# Substitutions in a nanobody directed at a phage integrase domain

The nanobody covers a largely helical surface on the N-terminal SAM-like domain of a *Geodermatophilus* phage integrase. An alanine-rich helix runs through this site, bordered by aromatic and charged side chains. All structures and binding outcomes described here are computed predictions, not measurements.

Target sequence: MTVAAWSEQWLAAQTGIKPSTRYRYGSLLRTHVLPLWGRYRLADVTHAEVAAWVASLRSKASAPSTVRQAHRVFSLLLELAVRDGRIPAIRPPAFPCRG

Starting nanobody: QVQLVESGGGVVQPGRSLRLSCAASGSISSIYIMGWYRQAPGKQRELVASIFTRRGGTNYADSVKGRFTISRDNSKNTMYLQMNSLKPEDTAVYYCYAVAYRSSSYSYDDFYAYWGQGTQVTVSS

Predicted complex (target, then binder):
Amino acid sequence: MTVAAWSEQWLAAQTGIKPSTRYRYGSLLRTHVLPLWGRYRLADVTHAEVAAWVASLRSKASAPSTVRQAHRVFSLLLELAVRDGRIPAIRPPAFPCRG
Amino acid sequence: QVQLVESGGGVVQPGRSLRLSCAASGSISSIYIMGWYRQAPGKQRELVASIFTRRGGTNYADSVKGRFTISRDNSKNTMYLQMNSLKPEDTAVYYCYAVAYRSSSYSYDDFYAYWGQGTQVTVSS
Repeated sequence: MTVAAWSEQWLAAQTGIKPSTRYRYGSLLRTHVLPLWGRYRLADVTHAEVAAWVASLRSKASAPSTVRQAHRVFSLLLELAVRDGRIPAIRPPAFPCRG
Repeated sequence: QVQLVESGGGVVQPGRSLRLSCAASGSISSIYIMGWYRQAPGKQRELVASIFTRRGGTNYADSVKGRFTISRDNSKNTMYLQMNSLKPEDTAVYYCYAVAYRSSSYSYDDFYAYWGQGTQVTVSS
């Protein structure tokens, strides 16, 4: 299963959020997550590649809040994938600036 | 450190093709992502295509899917962007980029992006 396919299922599963939040999540996915991750297999996501991706967002002069939000949305969809048994856990470990 | 040198830009008619090249040198074994951004006058840089160097996963902007292909020549440390069926909307400066770590640390702050100088692509009738 690709990140793109999972993101559609993840977004559909967000039934308890406001419509504006759902729209925001969709926008962050389309603009920042899926261009780099969309065709990537869920099972192939690694901590080092996520770190590299965050660095790429910072370098294109994206606003710091946009970088944090894009990273947060990707983390949320990966957390559900871990819970759903589709991938092993991918957590930022003891890195202090990733609370 | 990583150095990136782009080539292959130029002026072409709509419907024609160009191939951009990006030669990487320096600490190339530490590269995790390579790709192409473009910037048209008065617009922000936008991602065109990317490749994850470890597993080879590729991605494309919707506006270029089916027309552009990113690839790597492992023997020459060179990345290519094959641009077919070019349109006036593809006119931009194209930048090669790479993301690599700079130390033995594994934190997010140890990853750094490197950029080429840019190569102009102009599609006009």

Residues are numbered sequentially along each chain, not by an antibody scheme. Each candidate is made from and compared with the template, the best design up to that point.

## 1. D109S

Binder Asp109, in CDR3, forms a salt bridge with target Arg58. The prediction for D109S is reduced binding. The variant cannot be placed reliably on the target, but neutral serine presumably gives up a useful charge pair.

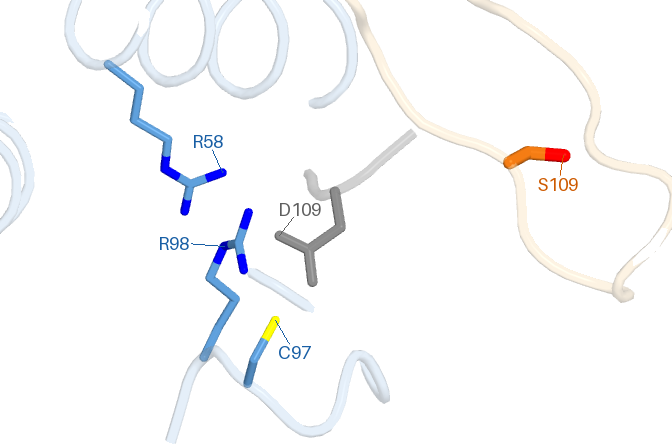
D109S laid onto the template's pose, with the old side chain gray, the new one orange, and target Arg58, Cys97 and Arg98 blue. In every panel, a dashed line is a polar contact in that particular model; the text follows the consensus of the predictions, so the two can differ.

## 2. F52L

Binder Phe52, in CDR2, lies against target Leu36, Trp37, Tyr40 and Glu49. Predicted affinity for the F52L variant goes down. Its binding geometry is uncertain. Leucine is still hydrophobic, but may cover this partly aromatic patch less well than a flat ring.

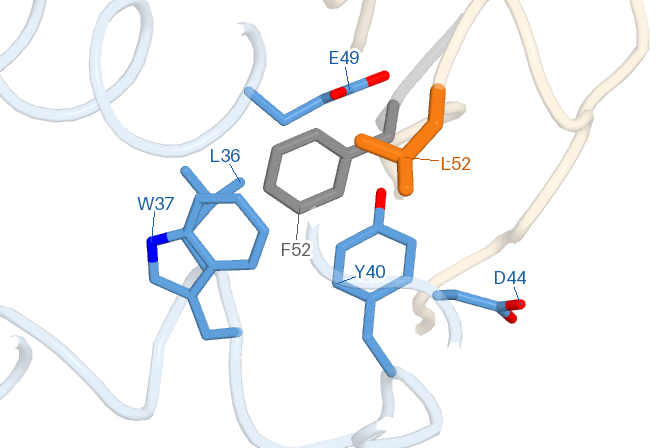
F52L with target Leu36, Trp37, Tyr40 and Glu49.

## 3. F111L

Binder Phe111, in CDR3, rests on target Ala48, Ala51 and Ala52. The F111L variant shows reduced binding in the prediction, and no dependable complex emerges. Alanines leave a shallow surface on a helix, which a broad ring probably fills better than a branched side chain.

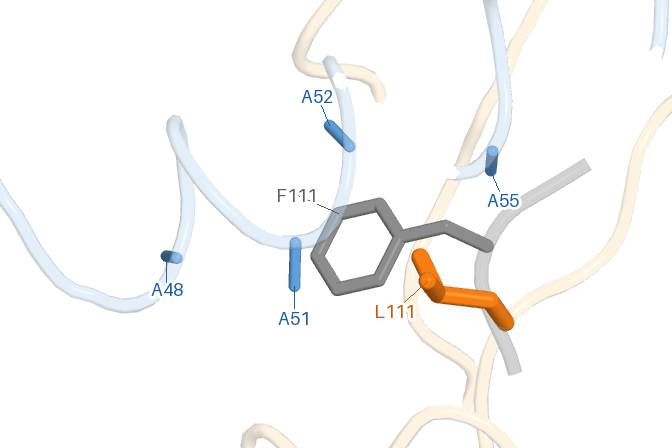
F111L with target Ala48, Ala51, Ala52 and Ala55.

## 4. R55D

Binder Arg55, in CDR2, contacts target Tyr40 and forms a salt bridge with target Asp44. Against the template, R55D is predicted to be far worse. Although its contacts cannot be assigned, repulsion between the new carboxylate and target Asp44 is a likely cause.

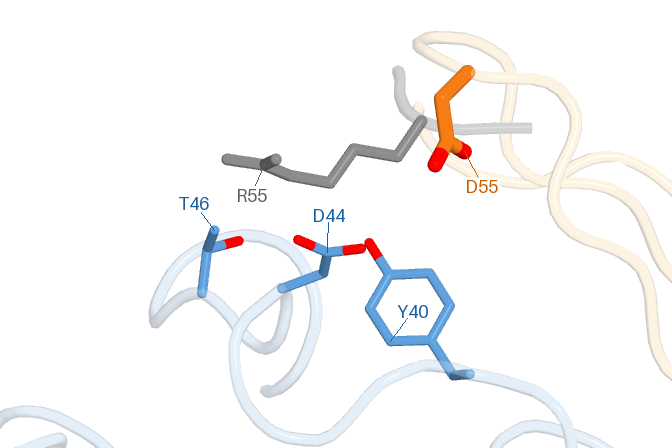
R55D laid onto the template's pose, near target Tyr40, Asp44 and Thr46.

## 5. R55G

R55G removes the same binder side chain from target Tyr40 and Asp44 altogether. The computed result is weaker binding, with no well-defined placement. The loss is smaller than with aspartate, consistent with glycine giving up contacts without adding a repelling charge.

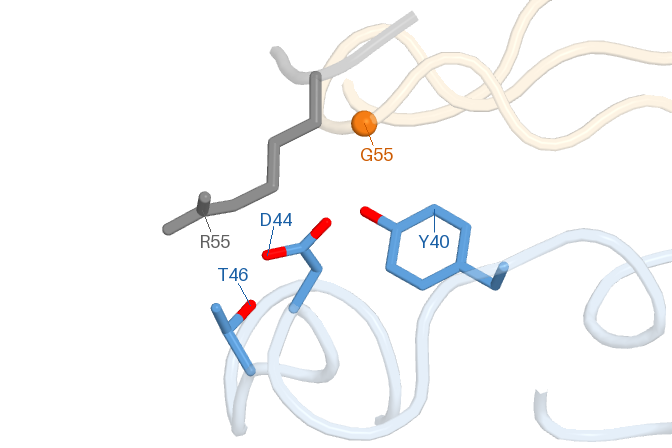
R55G with target Tyr40, Asp44 and Thr46.

## 6. D109G

D109G deletes the binder carboxylate that pairs with target Arg58. Predicted affinity falls, and the arrangement of the complex is unresolved. Since serine and glycine both fare worse, the missing charge is a simpler explanation than glycine's flexibility alone.

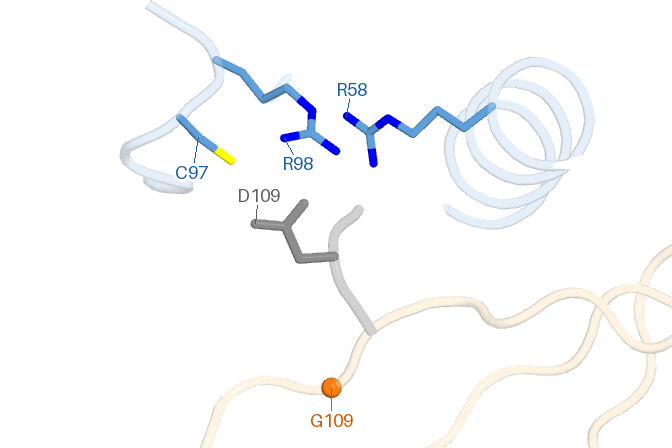
D109G laid onto the template's pose, near target Arg58, Cys97 and Arg98.

## 7. I33Y

Binder Ile33, in CDR1, sits against target Ala52 and Trp53. The I33Y variant shows greatly reduced predicted binding and yields no trustworthy pose. A long phenolic side chain may not fit the space that isoleucine occupies against the helix. The starting design remains the template.

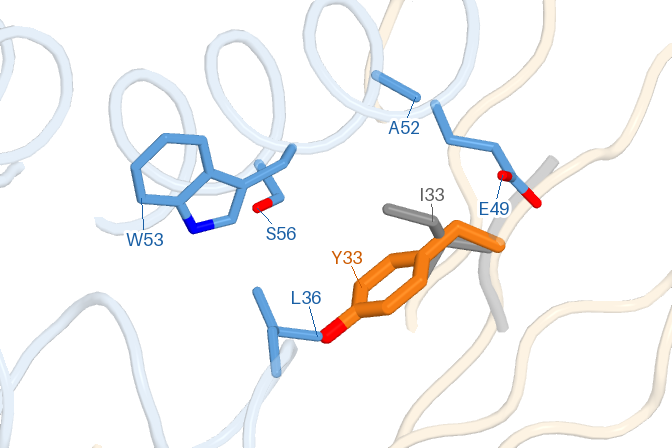
I33Y laid onto the template's pose, near target Leu36, Ala52 and Trp53.

## 8. N59E

Binder Asn59, in CDR2, touches target Pro35 and Leu36. Relative to the template, N59E is predicted to bind far better, and it is carried forward.

Binder Glu59 stays against target Pro35 and forms a salt bridge with target Lys60. Elsewhere, binder Tyr37 shifts its packing from target Lys60 to target Ser59, which also gains packing and a hydrogen bond from binder Tyr97. Binder Phe52 loses contact with target Glu49. The improvement probably comes from glutamate having both the charge and the reach to pair with the lysine.

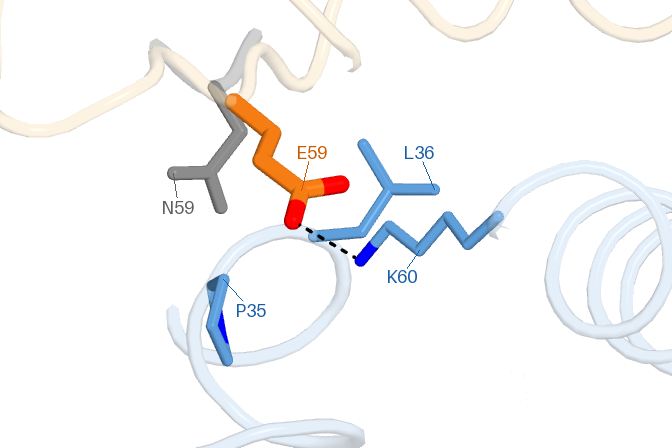
N59E with the previous binder laid onto the new pose, beside target Pro35, Leu36 and Lys60.

## 9. Y32A

Binder Tyr32, in CDR1, covers target Ala48, Glu49 and Ala52. The prediction for Y32A is a large loss of binding. No reliable structure results, but a methyl group is probably too small to span this stretch of helix.

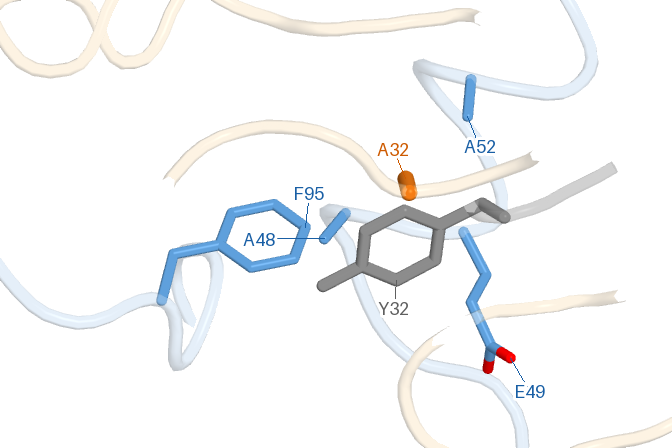
Y32A with target Ala48, Glu49, Ala52 and Phe95.

## 10. R55K

R55K places a different positive side chain where binder Arg55 meets target Tyr40 and Asp44. Predicted affinity goes up, and the template now carries N59E and R55K.

Binder Lys55 touches both target residues, though without the salt bridge. Binder Arg54 gains a hydrogen bond to the backbone of target Asp44, while binder Tyr37 and Phe52 regain packing with target Lys60 and Glu49, respectively. Taken with the aspartate and glycine results, this suggests that a long, positive side chain suits the position even without a direct ion pair. The slimmer lysine may also let its neighbor settle against the target.

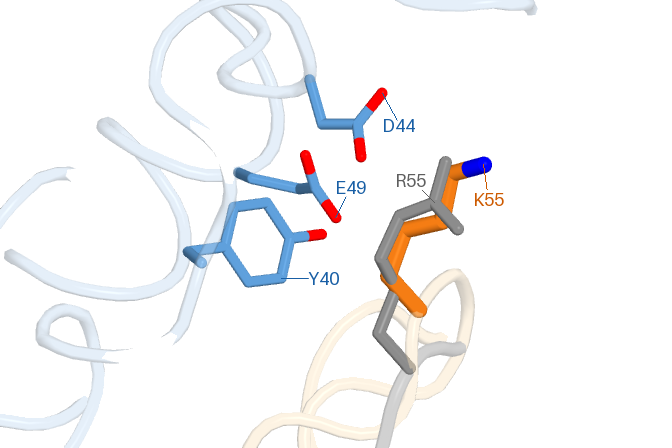
R55K with target Tyr40, Asp44 and Glu49.

## 11. Y32D

Y32D replaces the binder ring over target Ala48, Glu49 and Ala52 with a short acid. The variant shows much weaker computed binding and cannot be positioned with confidence. As with alanine, lost ring coverage is the likely cause, perhaps compounded by repulsion from target Glu49.

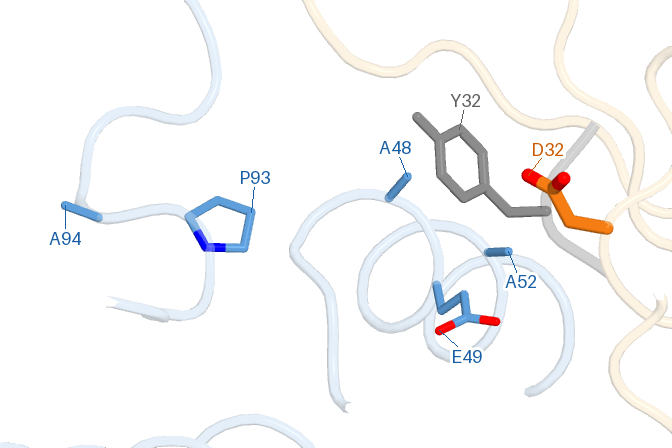
Y32D with target Ala48, Glu49, Ala52 and Pro93.

## 12. F111I

F111I puts a β-branched side chain where binder Phe111 meets target Ala48, Ala51 and Ala52. Compared with the template, it is predicted to be far worse.

Binder Ile111 touches target Ala51 and Ala55 instead. Binder Arg54 loses its bonds to target Asp44 and Glu49, binder Phe52 trades target Glu49 for Trp53, and binder Tyr101 picks up target Ala48. These scattered changes suggest that the ring helps set how the whole nanobody sits.

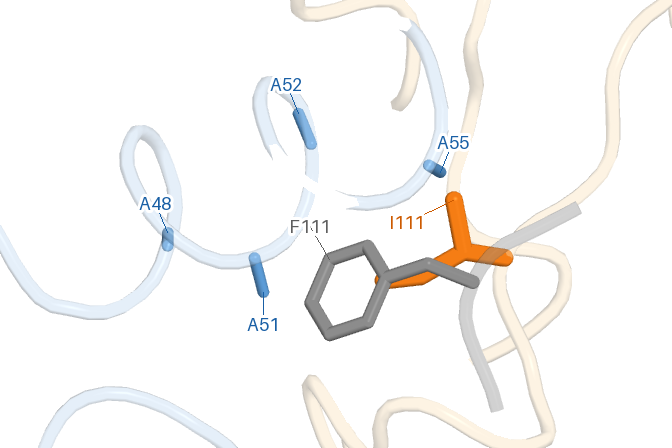
F111I with target Ala48, Ala51, Ala52 and Ala55.

## 13. Y97P

Binder Tyr97, at the base of CDR3, lies against target Ser59. Predicted affinity for the Y97P variant drops sharply.

The proline makes no persistent target contact. Binder Tyr37 loses its hydrogen bond to the backbone of target Lys60, and binder Arg54 loses its links to target Asp44 and Glu49. Proline lacks a backbone NH and may distort the strand leading into the loop.

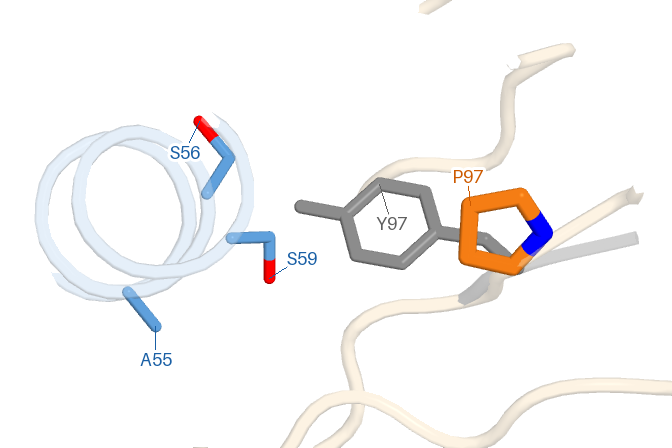
Y97P with target Ala55, Ser56 and Ser59.

## 14. R54S

Binder Arg54, in CDR2, hydrogen-bonds to the backbone of target Asp44 and makes both packing contact and a salt bridge with target Glu49. The prediction for R54S is reduced binding. Serine forms hydrogen bonds with target Tyr40 and Glu49, but these apparently do not replace arginine's charge and reach.

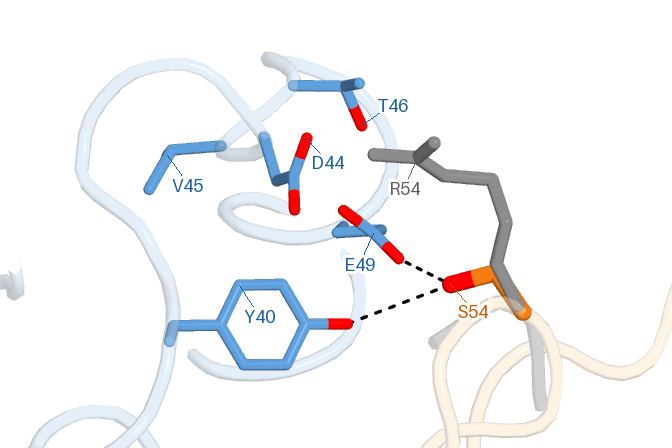
R54S with target Tyr40, Asp44 and Glu49.

## 15. Y101A

Binder Tyr101, in CDR3, touches Phe95 in a target loop. Predicted affinity for the Y101A variant rises, and the substitution joins N59E and R55K in the template.

Alanine has no stable contact with the target, while binder Tyr108 gains one with target Val54. Removing a bulky ring may let CDR3 fit the helix more closely, although the contacts explain the gain only in part.

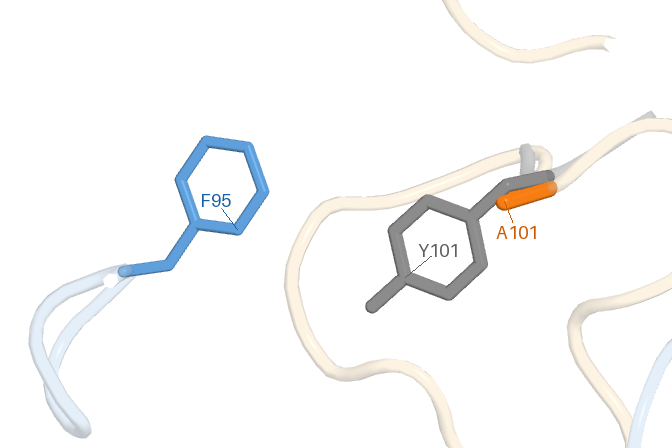
Y101A with target Phe95.

## 16. F111K

F111K introduces a charge where binder Phe111 covers target Ala48, Ala51 and Ala52. The variant shows greatly reduced binding in the model.

Lysine retains only target Ala51 and Ala52. Binder Tyr106 loses its backbone hydrogen bond to target His47 and its contact with target Pro93, and binder Tyr108 also leaves that histidine. A new hydrogen bond from binder Arg45 to the backbone of target Ser59 does not compensate. Like leucine and isoleucine, lysine probably lacks the flat shape this nonpolar patch favors.

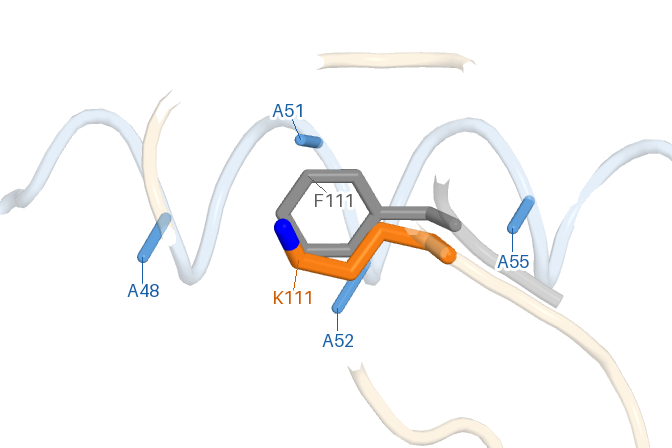
F111K with target Ala48, Ala51, Ala52 and Ala55.

## 17. Y106V

Binder Tyr106, in CDR3, touches target Ala48 and Pro93 and makes a backbone hydrogen bond to target His47. Y106V is predicted to be about equivalent to the template, which is retained. Valine simply rests against target His47, so the tyrosine's particular contacts appear replaceable.

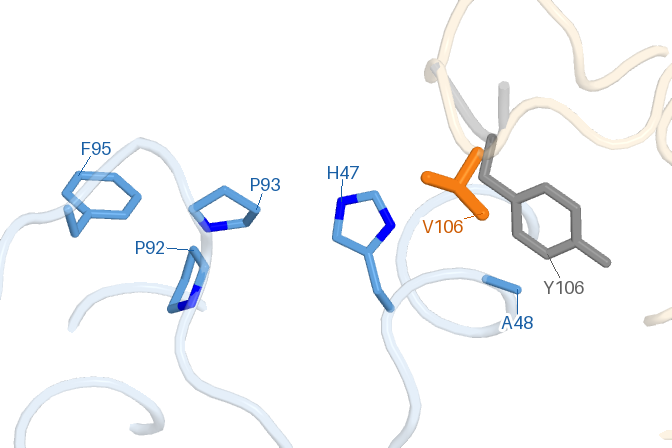
Y106V with target His47, Ala48 and Pro93.

## 18. Y108H

Binder Tyr108, in CDR3, lies among target His47, Val50, Ala51, Val54 and His71, and hydrogen-bonds to the last of these. The computed effect of Y108H is weaker binding.

Histidine keeps target Ala51, Val54 and His71 but loses the other contacts and the hydrogen bond. Binder Tyr106 also separates from target Pro93. The smaller, more polar ring probably fills this site less completely.

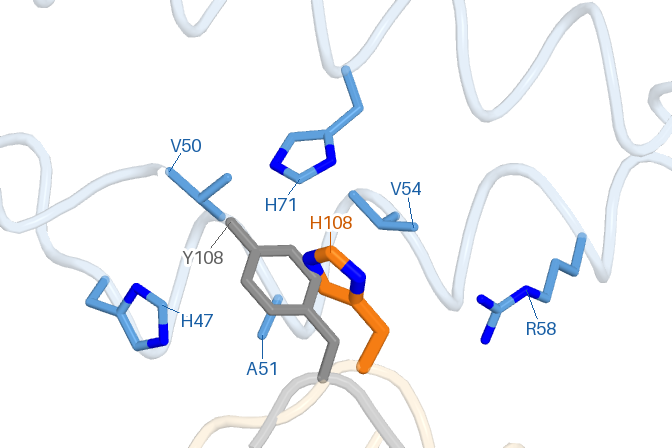
Y108H with target His47, Val50, Ala51, Val54 and His71.

## 19. V99G

Binder Val99, in CDR3, meets target Ala52 and Ser56. Predicted affinity for the V99G variant falls steeply, and no credible bound arrangement is found. Glycine may both leave a gap against the helix and loosen the loop.

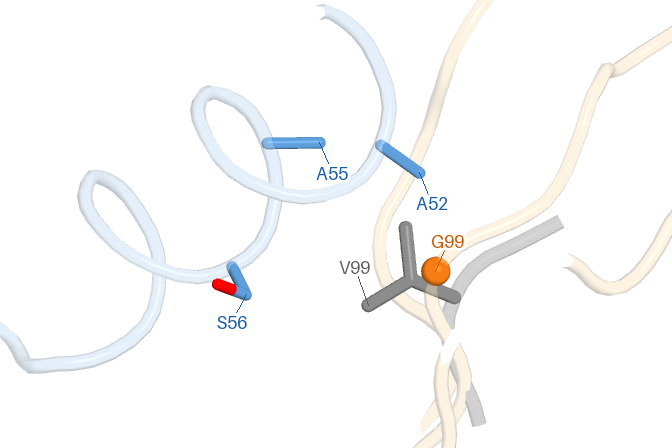
V99G with target Ala52, Ala55 and Ser56.

## The final design and the target's preferences

The best design combines N59E, R55K and Y101A. It is predicted to bind far better than the starting nanobody, and its interface is modelled with confidence.

Final nanobody: QVQLVESGGGVVQPGRSLRLSCAASGSISSIYIMGWYRQAPGKQRELVASIFTRKGGTEYADSVKGRFTISRDNSKNTMYLQMNSLKPEDTAVYYCYAVAARSSSYSYDDFYAYWGQGTQVTVSS

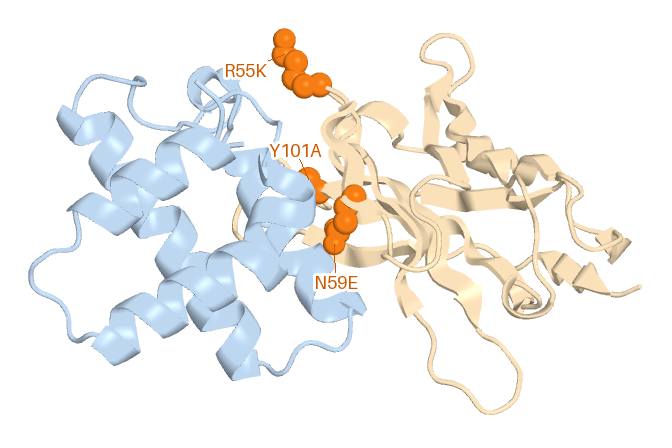
The final complex, with the target pale blue, the binder pale orange and the side chains that differ from the start as orange spheres.

The predictions favor close, largely nonpolar coverage of the target helix bearing Ala48, Ala51 and Ala52. On the binder, this means aromatic rings at Tyr32, Tyr108 and Phe111, and compact hydrophobic side chains at Ile33 and Val99. Binder Phe52 supplies another ring for the neighboring patch of target Leu36, Trp37 and Tyr40.

Around this center, they favor complementary charges: binder Glu59 and Asp109 opposite target Lys60 and Arg58, and binder Arg54 and Lys55 near target Glu49 and Asp44. Not every contacting ring is needed, since binder position 101 does better as alanine and position 106 tolerates valine.

The changes they disfavor in the binder are replacing the central rings with smaller or nonaromatic side chains, putting a bulky ring at position 33, removing the complementary charges, and placing an acid at position 32 or 55. Proline at binder position 97 and glycine at 99, both of which may disturb the base of CDR3, are also predicted to be costly.